Scientist: How does a nanobody grip a surface where greasy side chains lie beside charged ones, covering the former without stranding the latter away from water? The target is a nucleotidyltransferase from Pseudomonadota.

Target: MALRVPQDKLKKLCRRYHIRKLAVFGSAARGELGPRSDVDLMVEFEPNRAPSLWDAPAVDKAFSALFGNRPVDLVPPEVMRNPYRRRTIARDLKVLYEAK

Starting nanobody: EVQLQASGGGLVQAGGSLRLSCAASGSSIYYYIMAWYRQSPGKERELVAKSLWWGTGYADSVKGRFTISNDAAKNTVDLQMNSLKPEDTAVYYCNAERLRARRGSDGEDNVWGQGTQVTVSS

This is the structural model for those sequences.
């Protein structure tokens, strides 16, 4: 199933939370989502502009809503620690938003 | 399912330092809010520090003295404790908590490691 994301809402959320780059990877990026599959999101915040720890539940909820209330995993680029994993993730990685 | 192993406790003189380590297995620490708690005899367990990969938080009693940090290569969350005081004496526990439950993949939203004793002598 192909992933559909409202572009206006995506841009607003990324600007609200000072996200420099947002990408999807895993089954969502490959068009292989099941009806209830989680969405893997790689997130880069602008330096020193990440939301507070207290905002974490709100950030999670907002991105879940953007993806049809699917559970989301918000992870940093550091998940690509393994060079072979980095290559695999990089090939699946689909950038949804990038600030200038 | 994530499993946690805390280590690094010991006996130290006031003013000294210790570094606690919480090793996680079964899942990456980047999926959890990782935290250190402590419990002194006769008291309730209290939060010391929390880490989410994009931010940290500390109890007022430890600000400026303790630092929580993640190590992606080791899959560990460490607590560097400097300028230790006798009041810091406690059993320290590592904790992992999901922001919300994942459907069908994880059985536990809140996981605790075994405690490690820290004793600060005057």
């Amino acid at each position: 199933m192909a992933l559909r994301v409202p572009q206006d809402k995506l841009k607003k959320l990324c600007r609200r939370y000072h996200i420099r780059k947002l990408a999807v990877f895993g089954s969502a990026a490959r068009g292989e989502l099941g009806p209830r599959s989680d969405v893997d999101l790689m997130v880069e915040f602008e330096p020193n502009r990440a939301p507070s720890l207290w905002d974490a539940p709100a950030v999670d909820k907002a991105f879940s809503a953007l993806f049809g209330n699917r559970p989301v995993d918000l992870v940093p680029p550091e998940v690509m620690r393994n060079p072979y994993r980095r290559r695999t993730i990089a090939r699946d990685l689909k950038v949804l938003y990038e600030a200038k | 399912e994530v499993q946690l192993q805390a280590s690094g406790g010991g006996l130290v003189q006031a003013g000294g330092s210790l570094r606690l380590s919480c090793a996680a297995s079964g899942s990456s620490i980047y999926y959890y809010i990782m935290a250190w708690y402590r419990q002194s005899p006769g008291k309730e367990r209290e939060l010391v520090a929390k880490s989410l990969w994009w931010g940290t938080g500390y109890a007022d009693s430890v600000k400026g003295r303790f630092t929580i940090s993640n190590d992606a290569a080791k899959n560990t969350v460490d607590l560097q404790m400097n300028s230790l005081k006798p009041e810091d004496t406690a059993v320290y526990y590592c904790n992992a908590e999901r922001l919300r439950a994942r459907r069908g993949s994880d059985g536990e939203d809140n996981v605790w490691g075994q405690g490690t004793q820290v004793t600060v002598s005057s």

Colleague: Numbering runs sequentially along each chain, not by an antibody scheme. All structures and effects here come from computational prediction, not measurement.

Scientist: What does Y30->T do in the binder's CDR1?

Colleague: Predicted affinity decreases. The tyrosine lies against target P76, E78 and V79, which a short threonine may struggle to reach, though the variant's placement is uncertain.

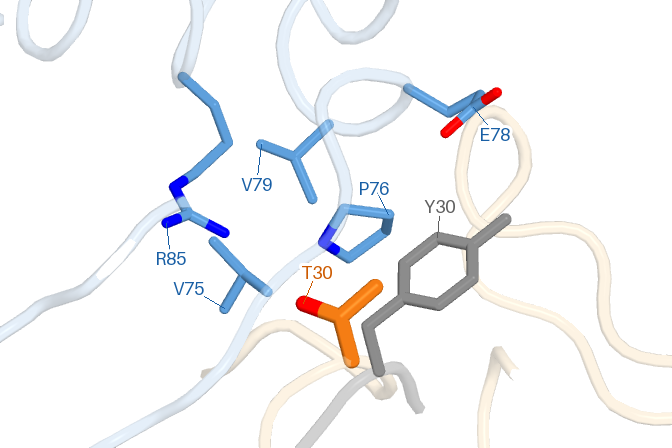
Y30->T near target P76, E78 and V79, with the old side chain gray, the new one orange and target residues blue. Throughout, dashed lines are the polar contacts of just the one model drawn; the description keeps to bonds found in a majority of the models.

Scientist: And Y30->R/G55->K?

Colleague: Predicted affinity falls sharply, and no reliable complex emerges. Both replacements put positive charge near nonpolar groups, by target V79 and, in CDR2, target L53. Either could be responsible.

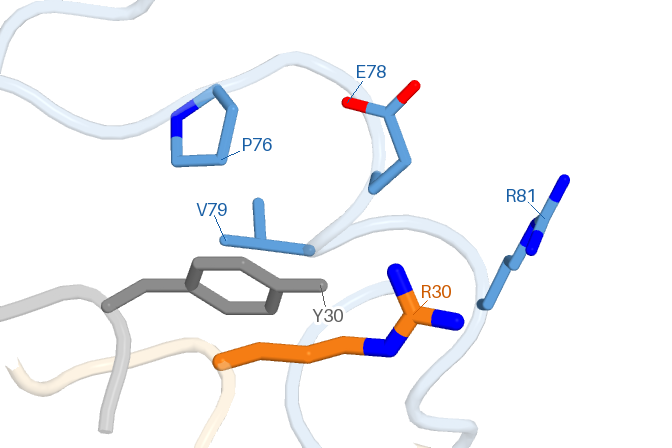
Y30->R with target P76, E78, V79 and R81.

Scientist: What about K50->F/L99->V?

Colleague: That is predicted to weaken binding greatly. In the baseline, binder K50 rests on target L53, and L99 in CDR3 on target A56 and D60. Without a trustworthy model, I can't separate the effects.

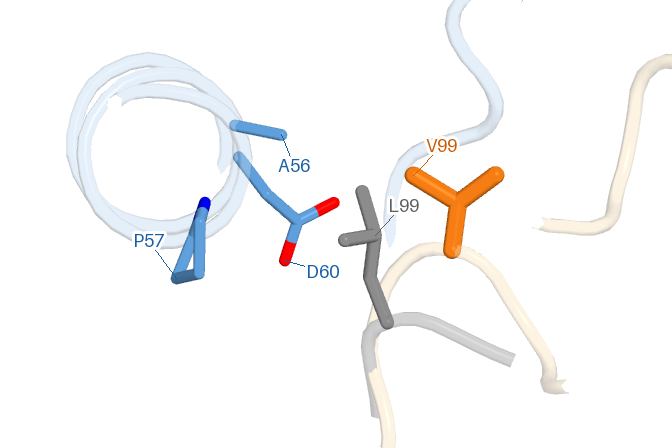
L99->V overlaid on the earlier pose, with target A56, P57 and D60.

Scientist: How does Y30->H/W53->L/L99->Y fare?

Colleague: Predicted affinity is far lower, with the docking unresolved. Binder W53 covers target V43, F45, L74, V75 and P76 and hydrogen-bonds to the L74 backbone. Leucine offers less surface and no side-chain donor, but the other replacements may also contribute.

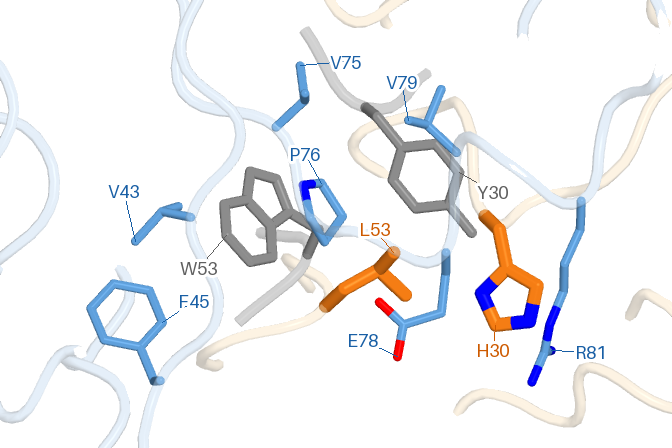
W53->L and Y30->H with target V43, F45, P76 and V79.

Scientist: And W53->F alone?

Colleague: Predicted affinity is essentially unchanged. Phenylalanine keeps the packing except on target V43 and gives up the hydrogen bond, while binder W54 gains one to the target S52 backbone. An aromatic ring seems sufficient. The baseline keeps tryptophan.

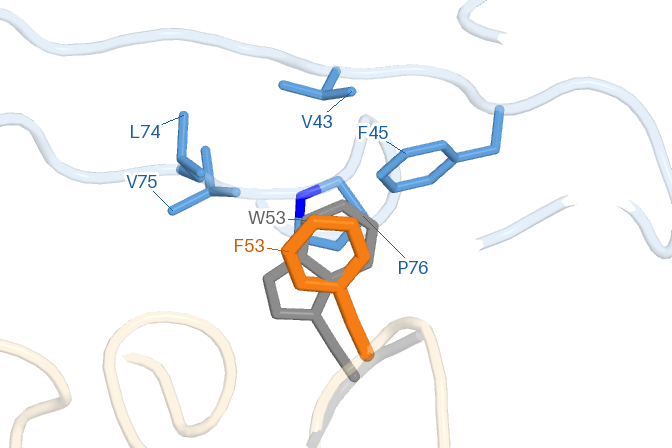
W53->F with target V43, F45, L74, V75 and P76.

Scientist: What comes of Y31->W/L52->I/R100->N?

Colleague: It is expected to reduce affinity. The first two replacements keep their partners, while position 100 trades packing on target P71 for a hydrogen bond to the V72 backbone. Binder Y30 also leaves target E78. Losing a positive charge near acidic residues might matter, but that isn't isolated.

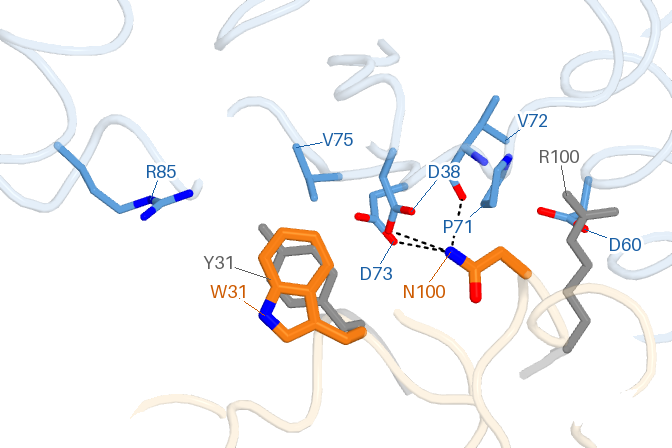
R100->N and Y31->W with target D38, P71, V72, D73 and V75.

Scientist: What about L99->V by itself?

Colleague: Predicted affinity increases, making this the baseline. Valine stays on target A56 but withdraws from D60. Binder Y31 gains target R85, I33 reaches target L53, and W54 hydrogen-bonds to the target S52 backbone. The smaller side chain may let the loops settle closer. This also implicates K50->F, or the combination, in the earlier loss.

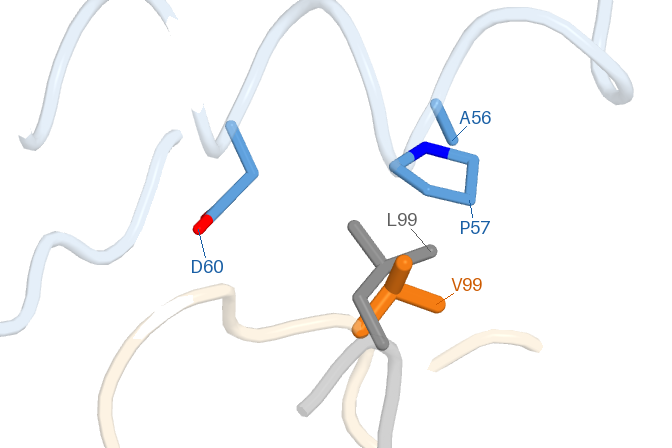
L99->V with target A56, P57 and D60.

Scientist: And S28->L/R100->K/A101->G?

Colleague: Predicted affinity falls steeply, leaving no dependable arrangement. In the baseline, binder S28 touches target N82, R100 forms salt bridges with target D38 and D73, and A101 has a backbone hydrogen bond to target D60. Lysine's shorter reach and glycine's flexibility could both disturb that network.

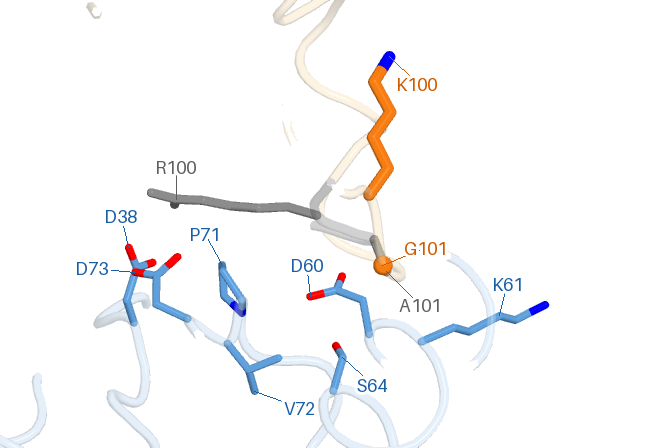
R100->K and A101->G with target D38, D60, K61 and D73.

Scientist: What happens with Y31->R/G55->A?

Colleague: Predicted affinity rises, and both replacements carry forward. Position 31 gives up target V75 and R85 but forms a salt bridge with D73, while alanine adds packing on target S52 and L53. Both suit their neighbours chemically, but the binder also shifts and loses some contacts, so neither gets sole credit.

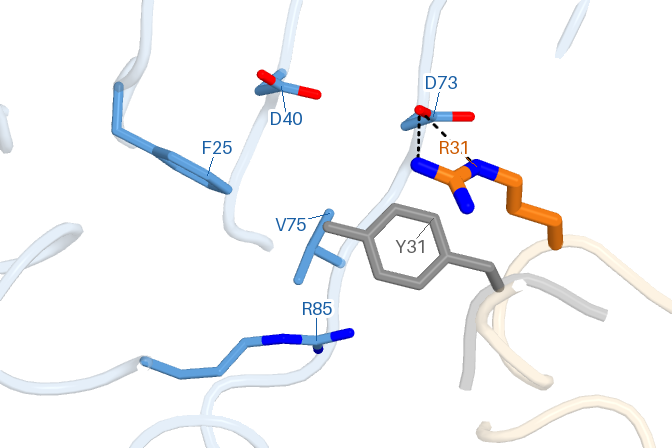
Y31->R with target D40, D73, V75 and R85.

Scientist: How about Y30->Q?

Colleague: It is predicted to weaken binding. The tyrosine now spans target V75, P76 and V79, whereas glutamine touches only V75. Added contacts from binder W54 and A72 apparently don't compensate.

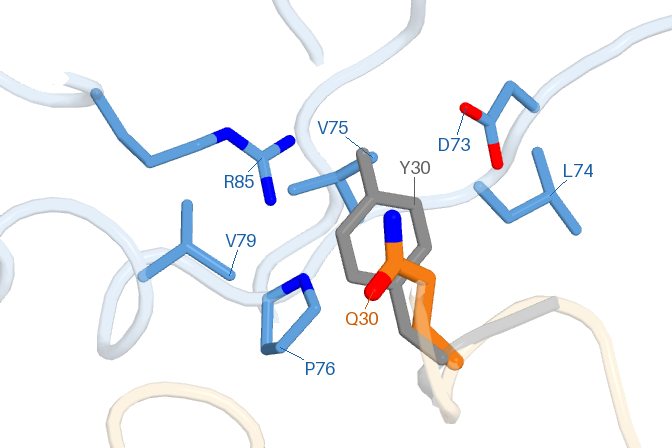
Y30->Q with target V75, P76 and V79.

Scientist: And S28->T/R31->K/L52->E?

Colleague: Predicted affinity is much lower, and the binding geometry is unclear. The replacements put at risk binder S28's hydrogen bond to target R85 and R31's salt bridge to target D73. Glutamate also brings charge beside nonpolar target L53 and A56, a plausible penalty.

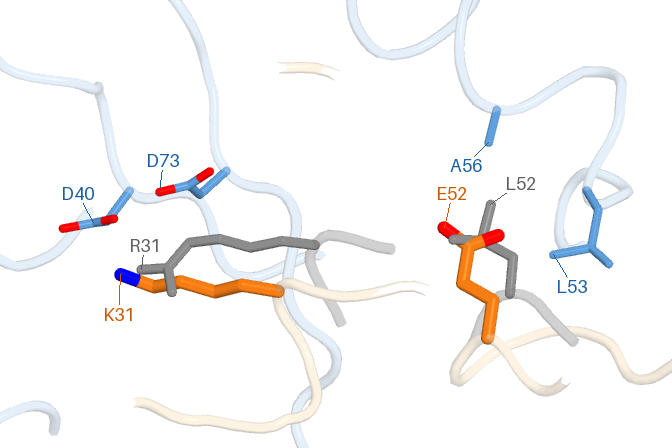
R31->K and L52->E with target L53, A56 and D73.

Scientist: What does S28->T/V99->D give?

Colleague: Predicted affinity decreases. Valine's packing on target A56 and P57 gives way to an aspartate close to target D60, where repulsion is likely. Threonine still touches target R85, but without serine's hydrogen bond.

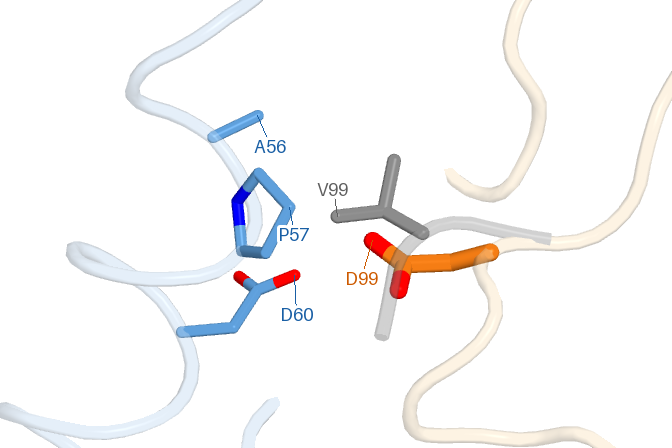
V99->D with target A56, P57 and D60.

Scientist: And Y30->F/T56->S?

Colleague: The pair is expected to reduce affinity. Phenylalanine retains target V75, P76 and V79, and binder position 56 only grazes target L53 either way. The contacts don't explain this result.

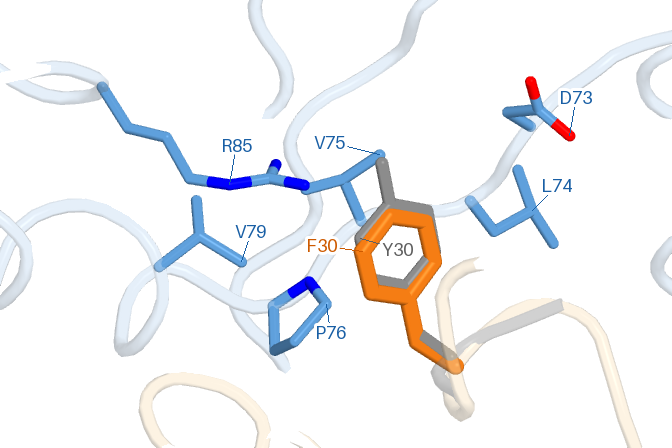
Y30->F with target V75, P76 and V79.

Scientist: What about L52->V/R100->K?

Colleague: Predicted affinity is lower. Valine actually sits more closely on target L53, while position 100 exchanges a glancing contact with target P57 for one with D60. No clear cause appears.

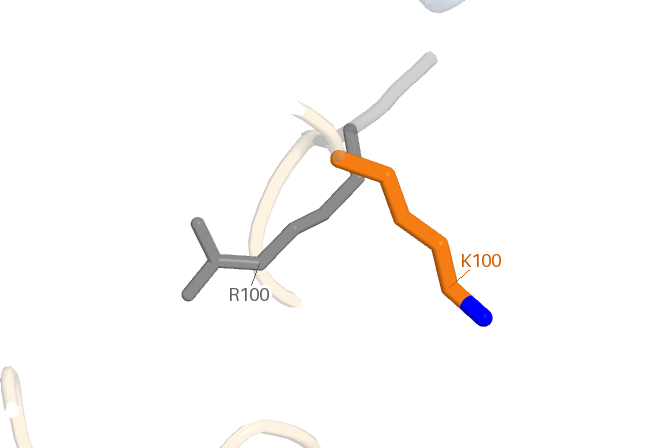
R100->K, with no target residue near enough to draw.

Scientist: And Y30->F on its own?

Colleague: Predicted affinity falls substantially, more than when paired with T56->S. The ring keeps the same partners, but binder R31 loses its packing on target D73. Removing the hydroxyl may affect the neighbouring residue, though that hardly explains so large a drop.

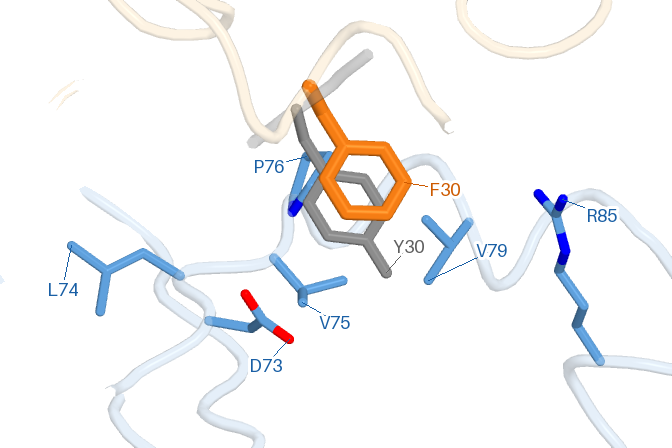
Y30->F with target D73, V75, P76 and V79.

Scientist: How does Y30->T/L52->I/G57->A turn out?

Colleague: It is predicted to strengthen binding and becomes the baseline. Threonine keeps target V75 and hydrogen-bonds to D73, while binder R31 adds a salt bridge to target D38. Isoleucine settles onto target L53, which the new alanine only brushes. Y30->T alone lowers predicted affinity in the starting design, so its effect probably depends on the surrounding residues.

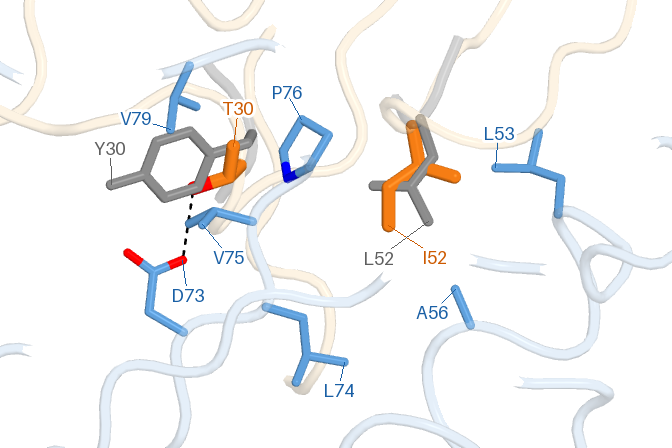
Y30->T and L52->I with target L53, D73 and V75.

Scientist: What about S51->V/I52->V?

Colleague: Predicted affinity decreases. Binder position 51 stays marginal, but the shorter side chain at 52 loosens on target L53, and binder W54 loses target L74. Poorer hydrophobic packing is a reasonable inference.

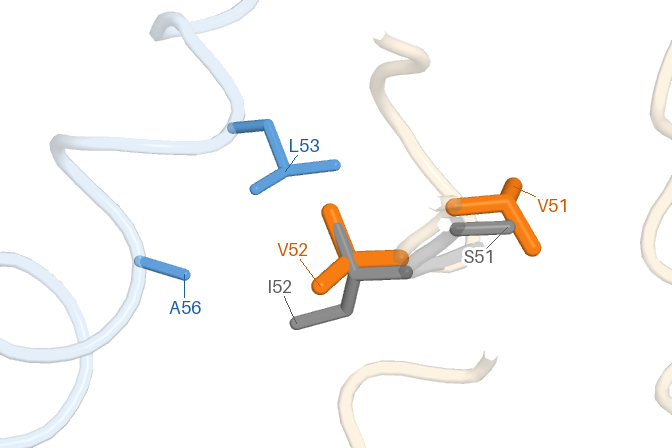
I52->V and S51->V with target L53 and A56.

Scientist: And R31->G/W53->G/A55->S?

Colleague: Predicted affinity is drastically lower, with no convincing fit. The glycines remove both the side chain bridging target D38 and D73 and the ring covering target F45 and L74. Serine adds polarity beside target L53. Their individual costs are unknown.

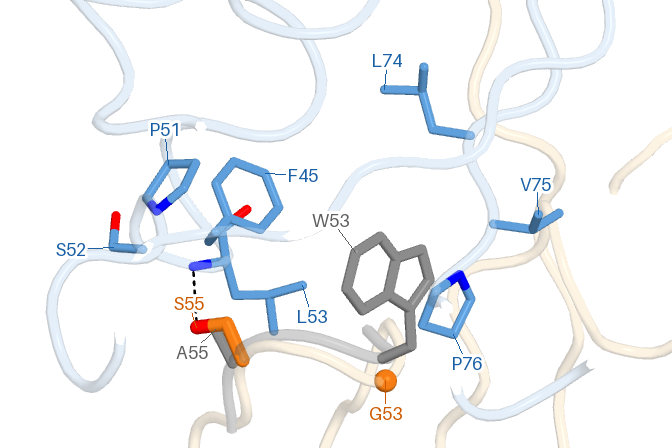
W53->G and A55->S with target F45, L53, L74 and P76.

Scientist: What does R31->Y do?

Colleague: It is expected to reduce affinity. Tyrosine still lies against target D73 but cannot form either salt bridge, and binder T30 loses its hydrogen bond to D73. This single replacement supports a role for arginine's charge.

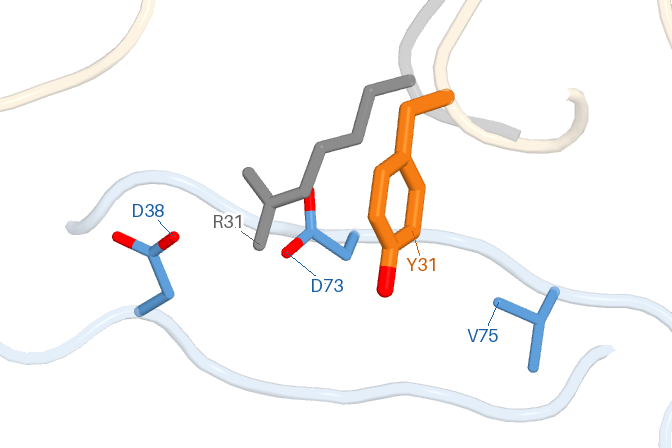
R31->Y with target D38, D73 and V75.

Scientist: Which design comes out best overall?

Colleague: The one carrying Y30->T/Y31->R/L52->I/G55->A/G57->A/L99->V. Its predicted affinity is far higher than the start's, and its interface is modelled confidently.

Final nanobody: EVQLQASGGGLVQAGGSLRLSCAASGSSITRYIMAWYRQSPGKERELVAKSIWWATAYADSVKGRFTISNDAAKNTVDLQMNSLKPEDTAVYYCNAERVRARRGSDGEDNVWGQGTQVTVSS

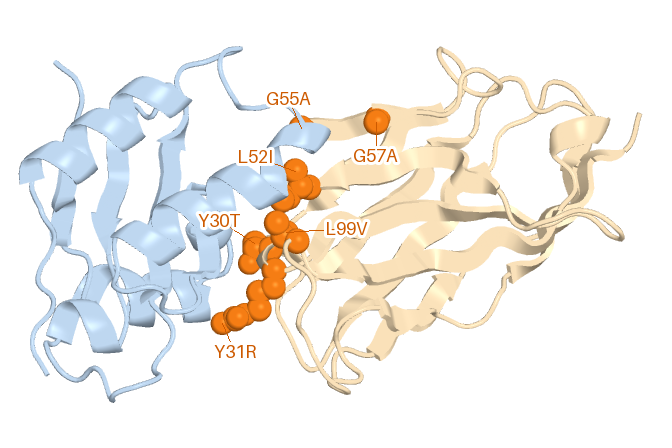
The whole final complex, with the target pale blue, the binder pale orange and side chains that differ from the start as orange spheres.

Scientist: So what does this target want from a binder?

Colleague: The predictions favor aromatic coverage of the hydrophobic patch around target F45 and L74. Binder W53 and W54 supply it, along with backbone hydrogen bonds to target L74 and P51. Phenylalanine is tolerated at 53 in the starting design, while 54 is never varied. Target L53 is surrounded by binder I33, K50, I52 and A55, suggesting a preference for aliphatic surface.

At the acidic edge, they favor arginine at binder 31, bridging target D38 and D73, supported in this setting by T30's hydrogen bond. Compact, nonpolar V99 suits target A56, while binder R100 pairs with target D60 and framework D71 with target R81.

They argue against removing the ring at binder 53, putting an acid near target D60, or adding charge beside target L53, although those lessons come from combined replacements. Binder position 30 is sensitive to context, and even a conservative replacement there can sharply lower predicted affinity.